Mutating a minibinder against a Bacillus cereus group Rid family hydrolase

The target is a Rid family hydrolase from the Bacillus cereus group, with the sequence: MTVVCLIRHGETEWNAIGKLQGRENIDLNKYGKQQAEKCGLYLRENRWDVIISSPLSRAKQTAEIVSNAKQTIYISGQVAINADGQIVGVDDLATQTRQVFENIKSALETSGLQFNNVVKLTFFLTDISQMAIVRDIRDQYIDTKNPPASSAVEVRKLINDNLLIEIEAIAVAN

The 65-residue binder starts as: QNDDERFIFVLNSVDDLPEFIKHLKGKEIKEVEIIFLGAETEETKKEKKEKAKEFDKLYKELQNQ

The predicted pose of the binder on its target:
């Protein structure tokens, strides 16, 4: 069975002023590019096998933007708090780190993503000398052959004295 | 089952449809969606209806071959 989506190209400056374009090769304007991006995000619910455009630049630009649309997802810093709102692993960095990664996993899954969609991790630790414990647990969640970009820093404290680690993440939908 | 083959066609005008529909030869179409990017005006509503009618006409002609 075949599913077809017909898209009229995005806005050009000539569309915006009501000027007929015919076969004139007028590029998308800023709004036309934004329209194509939003359309591409809407269409990514399904995988599309073939994209074909009119040869005019406004149609080609629309097709290129639609096919390359990417959604960036910002995951707020996660701490060692479970679904019941309780701090877990007091004085236990390994337990806290695992809870943090499970919370990130849940946030990814809510957006239909996995850890291979994560492009950046930022680690906030109260004791950076213990980062080896964190890396060992991290490596159980990420693809170590293609890891996300990473930063790790020491902070004086987190929002609660019993919290030893916070991790924020940036993911990109494919 | 969701094994459907999925096509996107990006149009300049209805005059593009005959060439696009050649890619659908021998295929059974389940669904067609038409998307106009930008602000909807009375002119764009009319154009959308015209594109839908022309697509349906050309598809039906293709199905009878």
């Amino acid at each position: 069975m075949t599913v077809v989506c017909l898209i009229r190209h995005g806005e050009t400056e000539w569309n915006a002023i009501g000027k007929l374009q015919g076969r004139e090769n007028i590029d998308l304007n800023k709004y036309g590019k934004q329209q194509a991006e939003k359309c591409g995000l809407y269409l990514r619910e399904n995988r599309w096998d073939v994209i074909i455009s009119s040869p005019l630049s406004r149609a080609k630009q629309t097709a290129e933007i639609v096919s390359n649309a990417k959604q960036t997802i910002y995951i707020s810093g996660q701490v060692a708090i479970n679904a019941d709102g309780q701090i877990v692993g007091v004085d236990d960095l390994a337990t806290q780190t695992r809870q943090v990664f499970e919370n990130i996993k849940s946030a990814l899954e809510t957006s239909g993503l996995q850890f291979n969609n994560v492009v950046k991790l930022t680690f906030f630790l109260t004791d950076i000398s213990q980062m080896a414990i964190v890396r060992d647990i991290r490596d159980q969640y990420i693809d170590t052959k293609n890891p996300p970009a990473s930063s790790a820093v020491e902070v004086r404290k987190l929002i609660n004295d019993n919290l030893l680690i916070e991790i924020e993440a940036i993911a990109v939908a494919n | 089952q969701n094994d459907d083959e999925r096509f996107i066609f990006v149009l300049n005008s209805v005059d593009d449809l005959p060439e696009f529909i050649k890619h659908l030869k021998g295929k059974e179409i389940k669904e067609v969606e038409i998307i106009f990017l930008g602000a909807e005006t009375e002119e764009t509503k009319k154009e959308k209806k015209e594109k839908a009618k022309e697509f349906d006409k050309l598809y039906k002609e293709l199905q009878n071959q």

All structures and outcomes described here are model predictions, not experimental results.

The first mutant is N12D. Binder N12, in a loop, rests against target L56 and hydrogen-bonds to target R58. Association is predicted to be favored over the starting design. The aspartate forms a salt bridge with R58 and a hydrogen bond to target H9, so a negative charge probably suits this site. This mutant becomes the parent sequence.

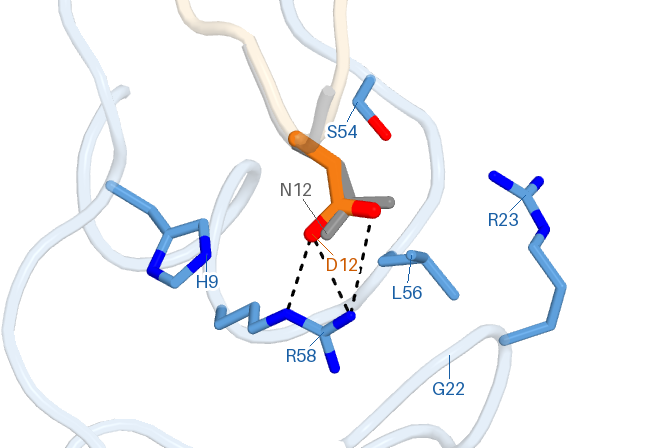
N12D near target H9, L56 and R58, with the old side chain gray, the new one orange and target residues blue. Here and below, any dashes link polar atoms that lie close in one sampled model; the discussion ignores those that don't recur across predictions.

In F7W/E28P/I34V, binder F7 on the first strand touches target T2 and V50, loop residue E28 touches target M1, and I34 on the second strand touches target L6. In silico, these mutations should lower affinity. The tryptophan also reaches target I52, while the other two positions keep their partners. The contacts do not explain the decline, and the parent sequence stays.

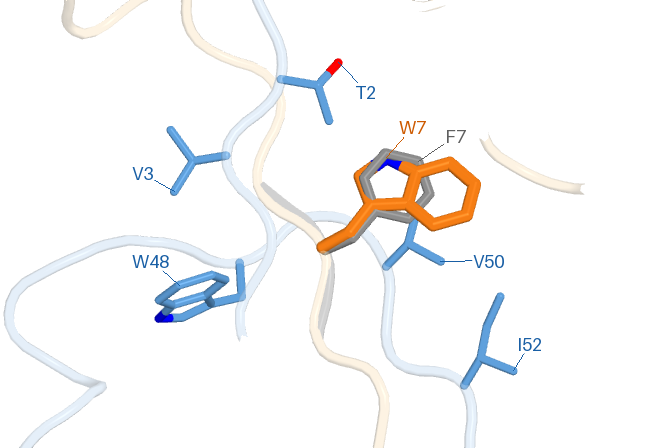
F7W with target T2, V50 and I52.

K30L/L37Y/F55Q changes a loop lysine beside target M1, a loop leucine lying against target I7, H9, G10, Q35, A36 and C39, and a second-helix phenylalanine against target V4 and L6. Interaction is predicted to be strongly disfavored. Binder L30 adds target V3, but Y37 loses H9 and Q55 makes no lasting contact. Uncovering the nonpolar V4 and L6 may contribute, though no mutation is tested alone.

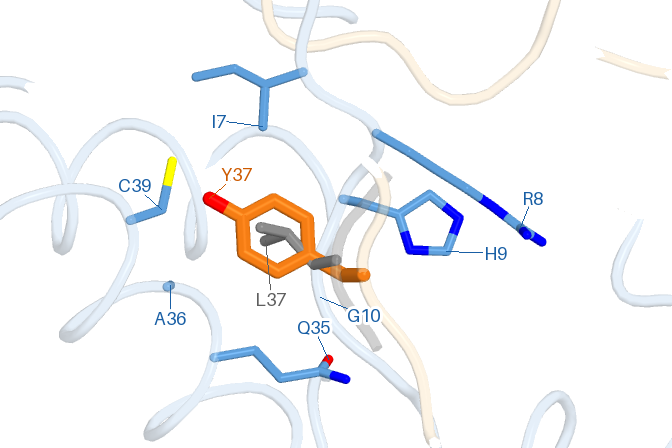
L37Y with target I7, H9, Q35 and C39.

L11F/L37K/K51E alters the same leucine along with binder L11, which touches target L6, and binder K51, which lies near the like charge of target R8. Applied to the parent sequence, the set disfavors predicted binding. F11 adds target I7 and R8, and E51 makes a salt bridge with R8. However, K37 retains only target Q35 and C39, and binder I35 loses its backbone hydrogen bond to R8. These losses may outweigh the improved charge pairing.

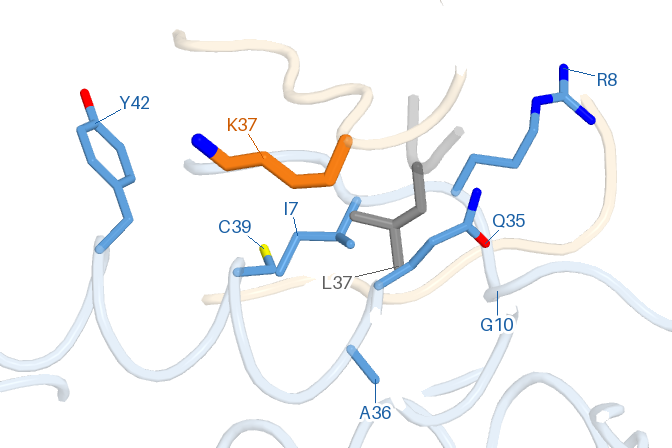
L37K with target I7, Q35, A36 and C39.

Next is H23K/I29D/E33V. Binder H23, on the first helix, contacts target I52, and I29 grazes target M1, T2 and V4. Binder E33 pairs with the backbone of target V4 and L6 and hydrogen-bonds to target Y42. The target is expected to be bound far worse, and the model cannot place this mutant reliably. Valine cannot make the side-chain bond to Y42, which is one possible cause.

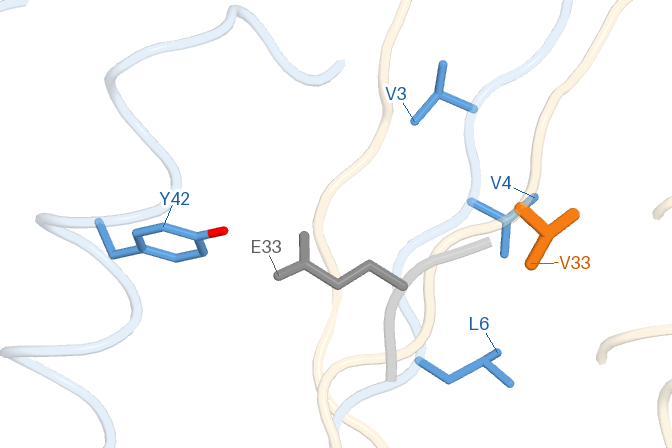
E33V laid onto the parent sequence's pose, with target V4, L6 and Y42.

L37P replaces only the leucine that spans target I7, H9, G10, Q35, A36 and C39. In this model, the binder appears about as good as before. Proline touches target I7, R8, Q35 and C39, and binder I35 gains target L43, while binder D12 loses target H9. A compact nonpolar ring seems an adequate substitute, but the parent sequence is retained.

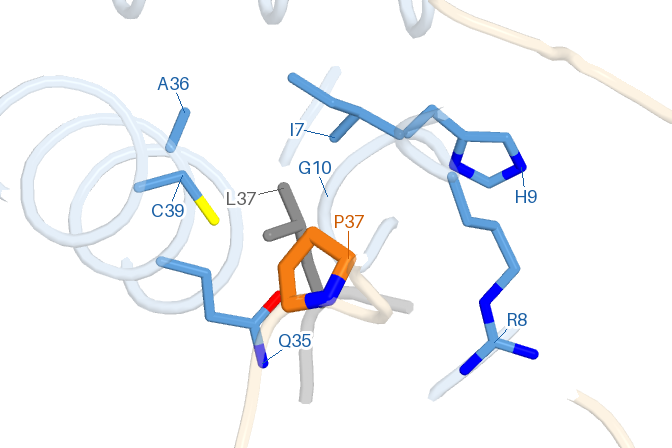
L37P with target I7, R8, Q35 and C39.

L24F enlarges a residue on the binder's first helix that rests on target V4. Association is predicted to be disfavored relative to the parent sequence. The ring also reaches target T2, but binder L17 loses target L6, and binder D12 loses target H9 as it and D16 gain hydrogen bonds to target S54. The extra bulk may shift the helix.

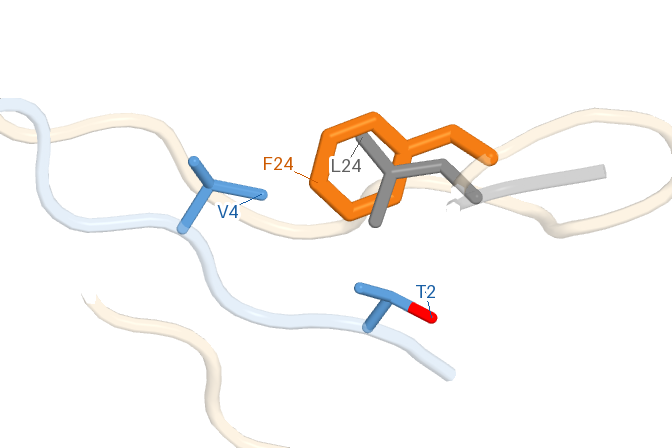
L24F with target T2 and V4.

K27G removes a binder loop side chain that only brushes target T2. In silico, it should lower affinity. Glycine makes no lasting contact, and the small changes elsewhere offer no clear explanation. Added flexibility in the loop is a possible cost.

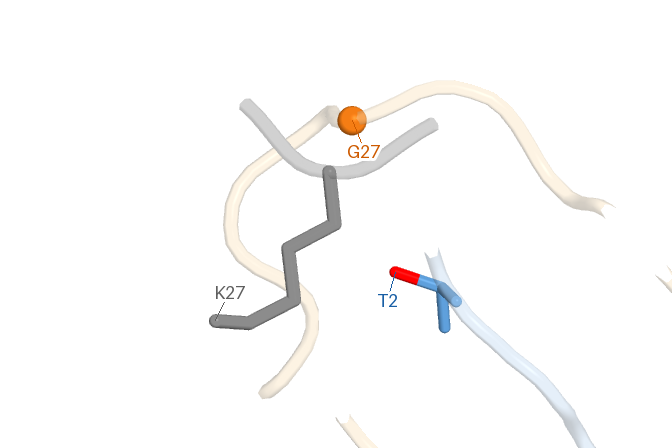
K27G beside target T2.

K30R changes the binder lysine that touches target M1 and pairs with the backbone of target T2. Interaction is predicted to be essentially unaffected. Arginine keeps the charge and both contacts, so the two appear interchangeable. The parent sequence keeps lysine.

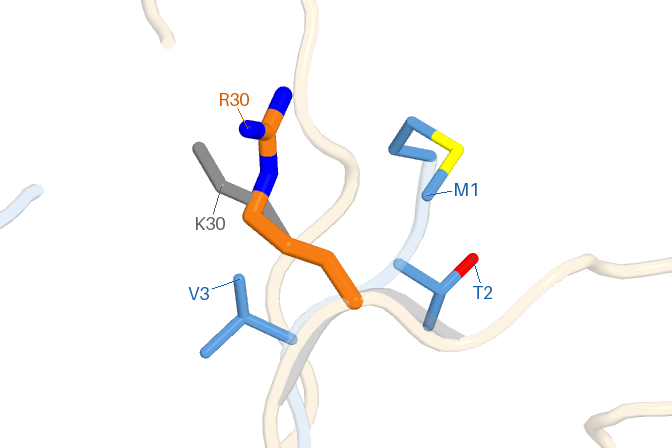
K30R with target M1, T2 and V3.

In L11V/E33L/G38T, binder L11 touches target L6, E33 bonds to target Y42, and G38 lies at the edge of target Q35. The combination strongly disfavors predicted binding, and no dependable arrangement of the complex emerges. Position 33 has again become nonpolar, although shortening residue 11 or replacing the loop glycine could also be responsible.

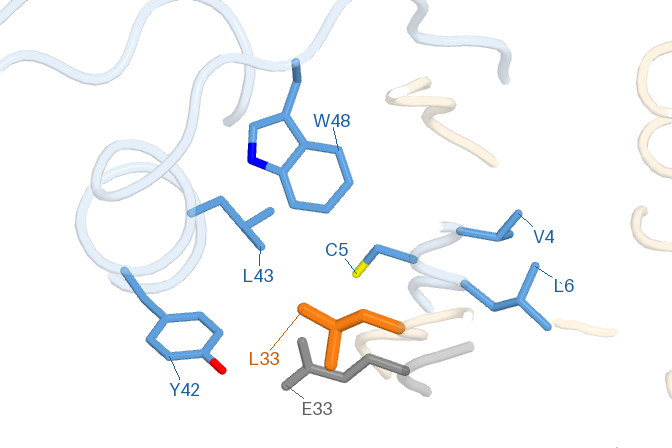
E33L laid onto the parent sequence's pose, with target V4, L6 and Y42.

L11Y/I34V/L37P changes binder L11 and I34, both against target L6, and the loop leucine beside target Q35 and C39. The target is expected to be bound better than by the parent sequence. Y11 extends to target I7 and R8, V34 keeps L6, and P37 touches target I7, R8, G10, Q35 and C39. Since L37P alone is neutral, the gain probably involves the other mutations or their combination. The tyrosine's wider reach is a candidate, though phenylalanine makes the same contacts in a mutant that fares worse. All three mutations enter the parent sequence.

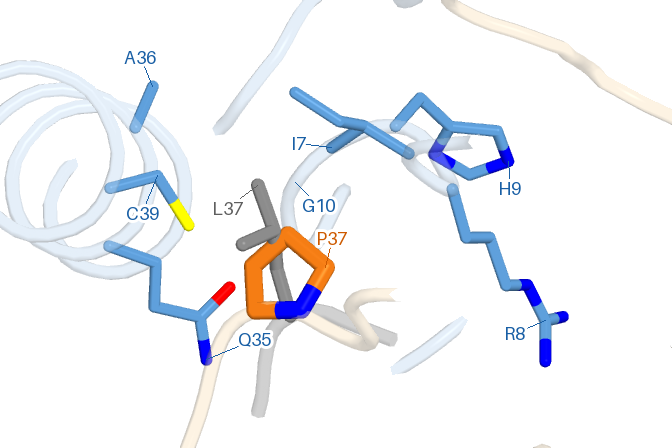
L37P with target I7, R8, G10, Q35 and C39.

In I8L/V10T/D12Y, binder I8 lies against target I7, W48 and I51, V10 against target S53, A59, T62 and A63, and D12 pairs with target R58. In this model, the mutant appears worse at binding. L8 adds target C5 and V66, while T10 and Y12 hydrogen-bond to the backbone of target A59 and G22, respectively. These gains may not repay the lost salt bridge or the cost of placing a hydroxyl among largely nonpolar neighbors at position 10.

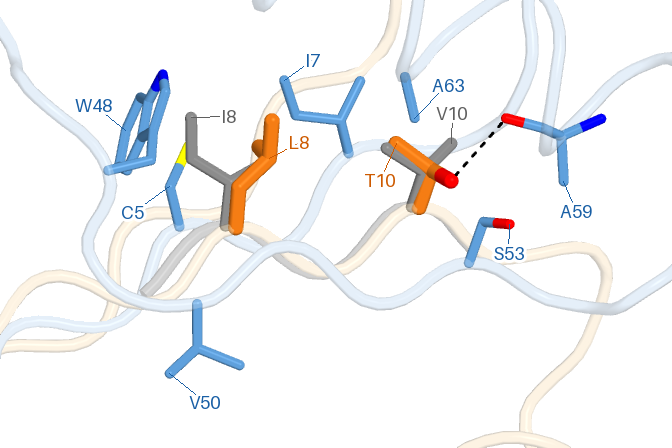
V10T and I8L with target I7, W48, A59 and A63.

D16N neutralizes a residue on the binder's first helix that contacts target S54. Predicted association is on par with the parent sequence, which is kept. Asparagine only skims S54, and binder D12 bonds to that serine while losing target H9 and the salt bridge to target R58. The region seems to accept more than one polar arrangement, so the salt bridge may be replaceable.

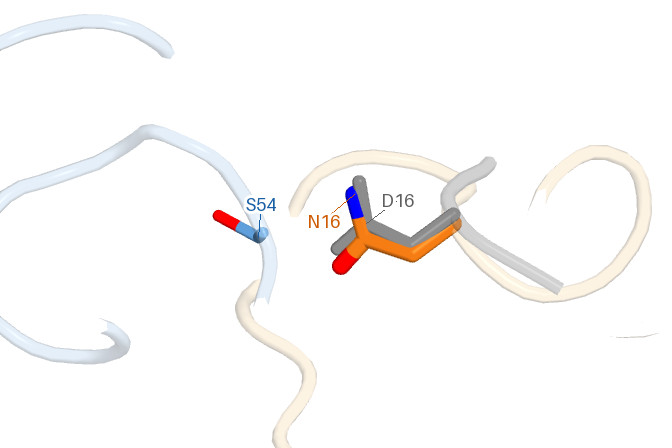
D16N beside target S54.

I29H/E33V/F55G changes binder I29, loosely beside target M1, T2 and V4, together with E33, the partner of target Y42, and F55, which covers V4. In silico, affinity should fall sharply. H29 pairs with the backbone of T2 as binder E28 lets go of it. V33 keeps its backbone bonds but loses Y42, and G55 has no lasting contact. Losses at 33 and 55 are plausible causes, and glycine may also destabilize the helix.

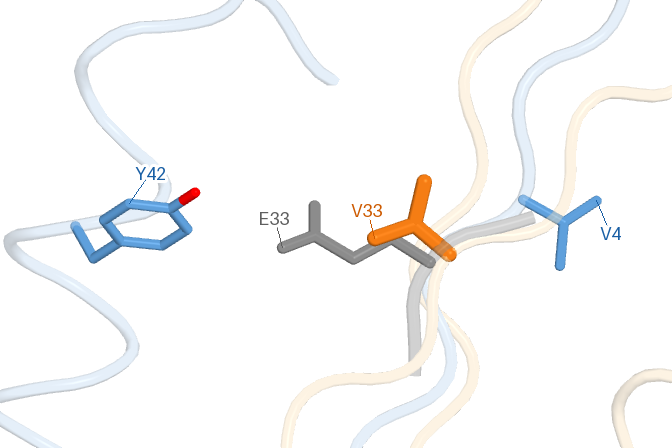
E33V with target V4 and Y42.

E31S shortens a residue on the binder's second strand that touches target V3 and pairs with the backbone of target V4. Interaction is predicted to be about the same. Serine loses V3 but keeps the pairing, suggesting that the glutamate side chain contributes little. The parent sequence is unchanged.

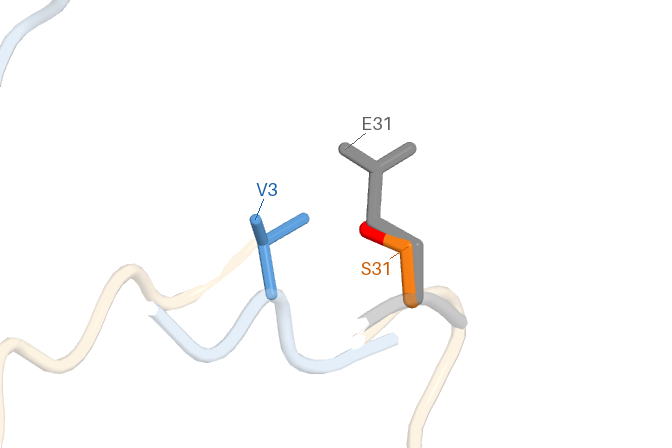
E31S beside target V3.

I8V/V10I/H23K alters binder I8 against target I7, W48 and I51, V10 against target A59, T62 and A63, and H23 against target I52. Together they disfavor predicted binding. All three keep their partners, with V8 adding target L43 and I10 adding I7. Elsewhere, binder I35 loses L43, and F9 replaces F20 on target L6. The contacts give no clear cause, though the packing may be sensitive to side-chain shape.

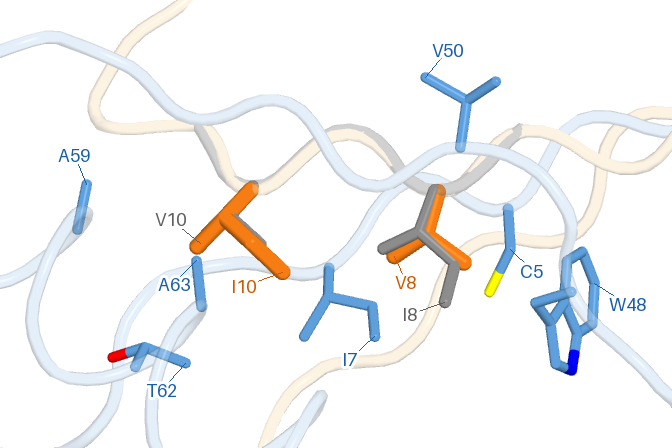
V10I and I8V with target I7, W48, A59, T62 and A63.

E33Q removes the charge from the binder residue that hydrogen-bonds to target Y42. The target is expected to be bound about as well as by the parent sequence, which stays. Glutamine preserves that bond and the backbone pairing. Set beside the valine and leucine mutants, this suggests that hydrogen bonding matters more here than charge.

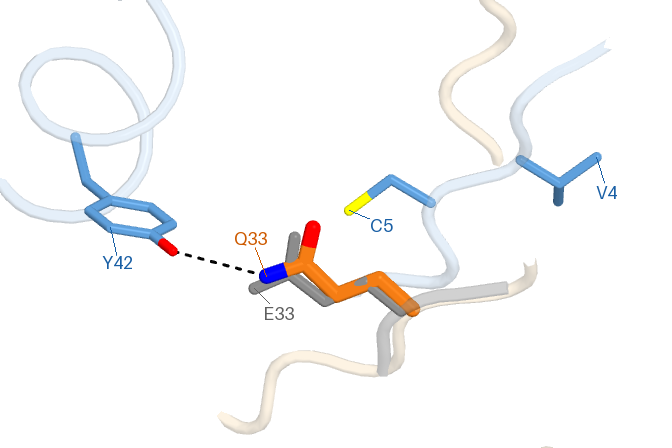
E33Q with target V4, C5 and Y42.

In E31S/F36V/D56M, binder E31 touches target V3, loop residue F36 rests on target R8, and D56 on the second helix has no lasting target contact. In this model, the mutant appears better at binding. S31 loses V3, V36 only grazes R8, and M56 stays off the target. Binder F9 and V32 gain target L6, while F20 loses it and P37 loses target I7 and G10. E31S alone is neutral, so the other mutations probably contribute, perhaps through the binder's own fold, but the contacts do not explain the gain. All three are kept.

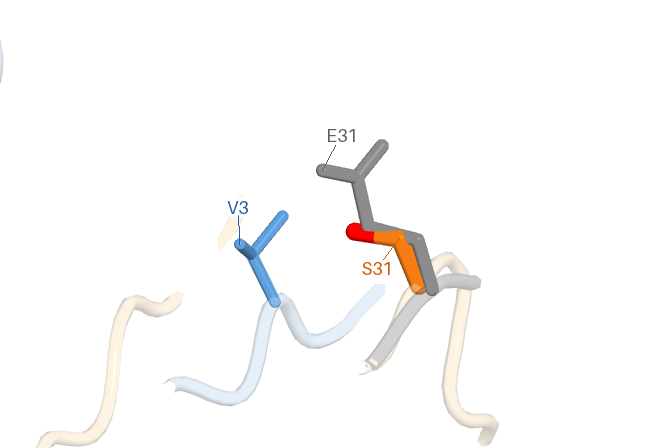
E31S beside target V3.

This mutant is the best design overall and is predicted to bind far better than the start, through a confidently modelled interface. It carries L11Y/N12D/E31S/I34V/F36V/L37P/D56M: QNDDERFIFVYDSVDDLPEFIKHLKGKEIKSVEVIVPGAETEETKKEKKEKAKEFMKLYKELQNQ

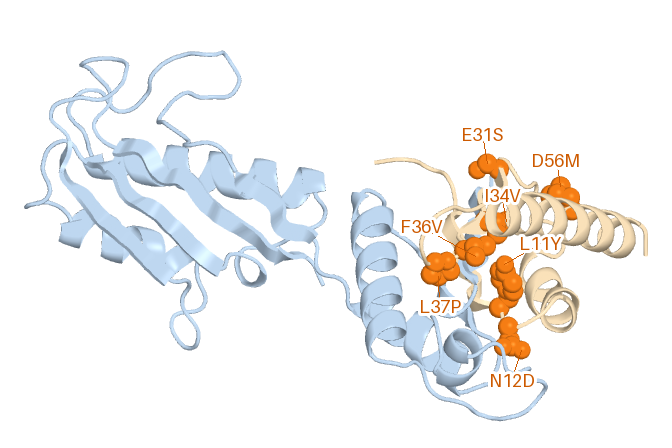
The final complex, with the target pale blue, the binder pale orange and side chains that differ from the start as orange spheres.

The predictions favor a binder whose strands join the target's through backbone hydrogen bonds. Binder residues 5 to 11 pair with target M1 to H9 on one side and D49 to S54 on the other, while binder 31 to 35 pair with target V4 to R8. Nonpolar side chains carry much of the packing: binder F7, I8, F9, V10 and I35 along the strands, with L24 and F55 covering target V4 and L6.

The favored polar features are aspartate at binder position 12, near target R58, and glutamate or glutamine at 33 for target Y42. Position 37 accepts leucine or proline, tyrosine at 11 belongs to an improved combination, and positions 16, 30 and 31 tolerate the polar substitutions tried.

The predictions argue against phenylalanine at binder position 24 and glycine at 27, each tested alone. Less certainly, because they occur only in combinations, they disfavor nonpolar residues at 33, loss of F55, lysine at 23, tyrosine or lysine at 37, and reshaping I8 and V10.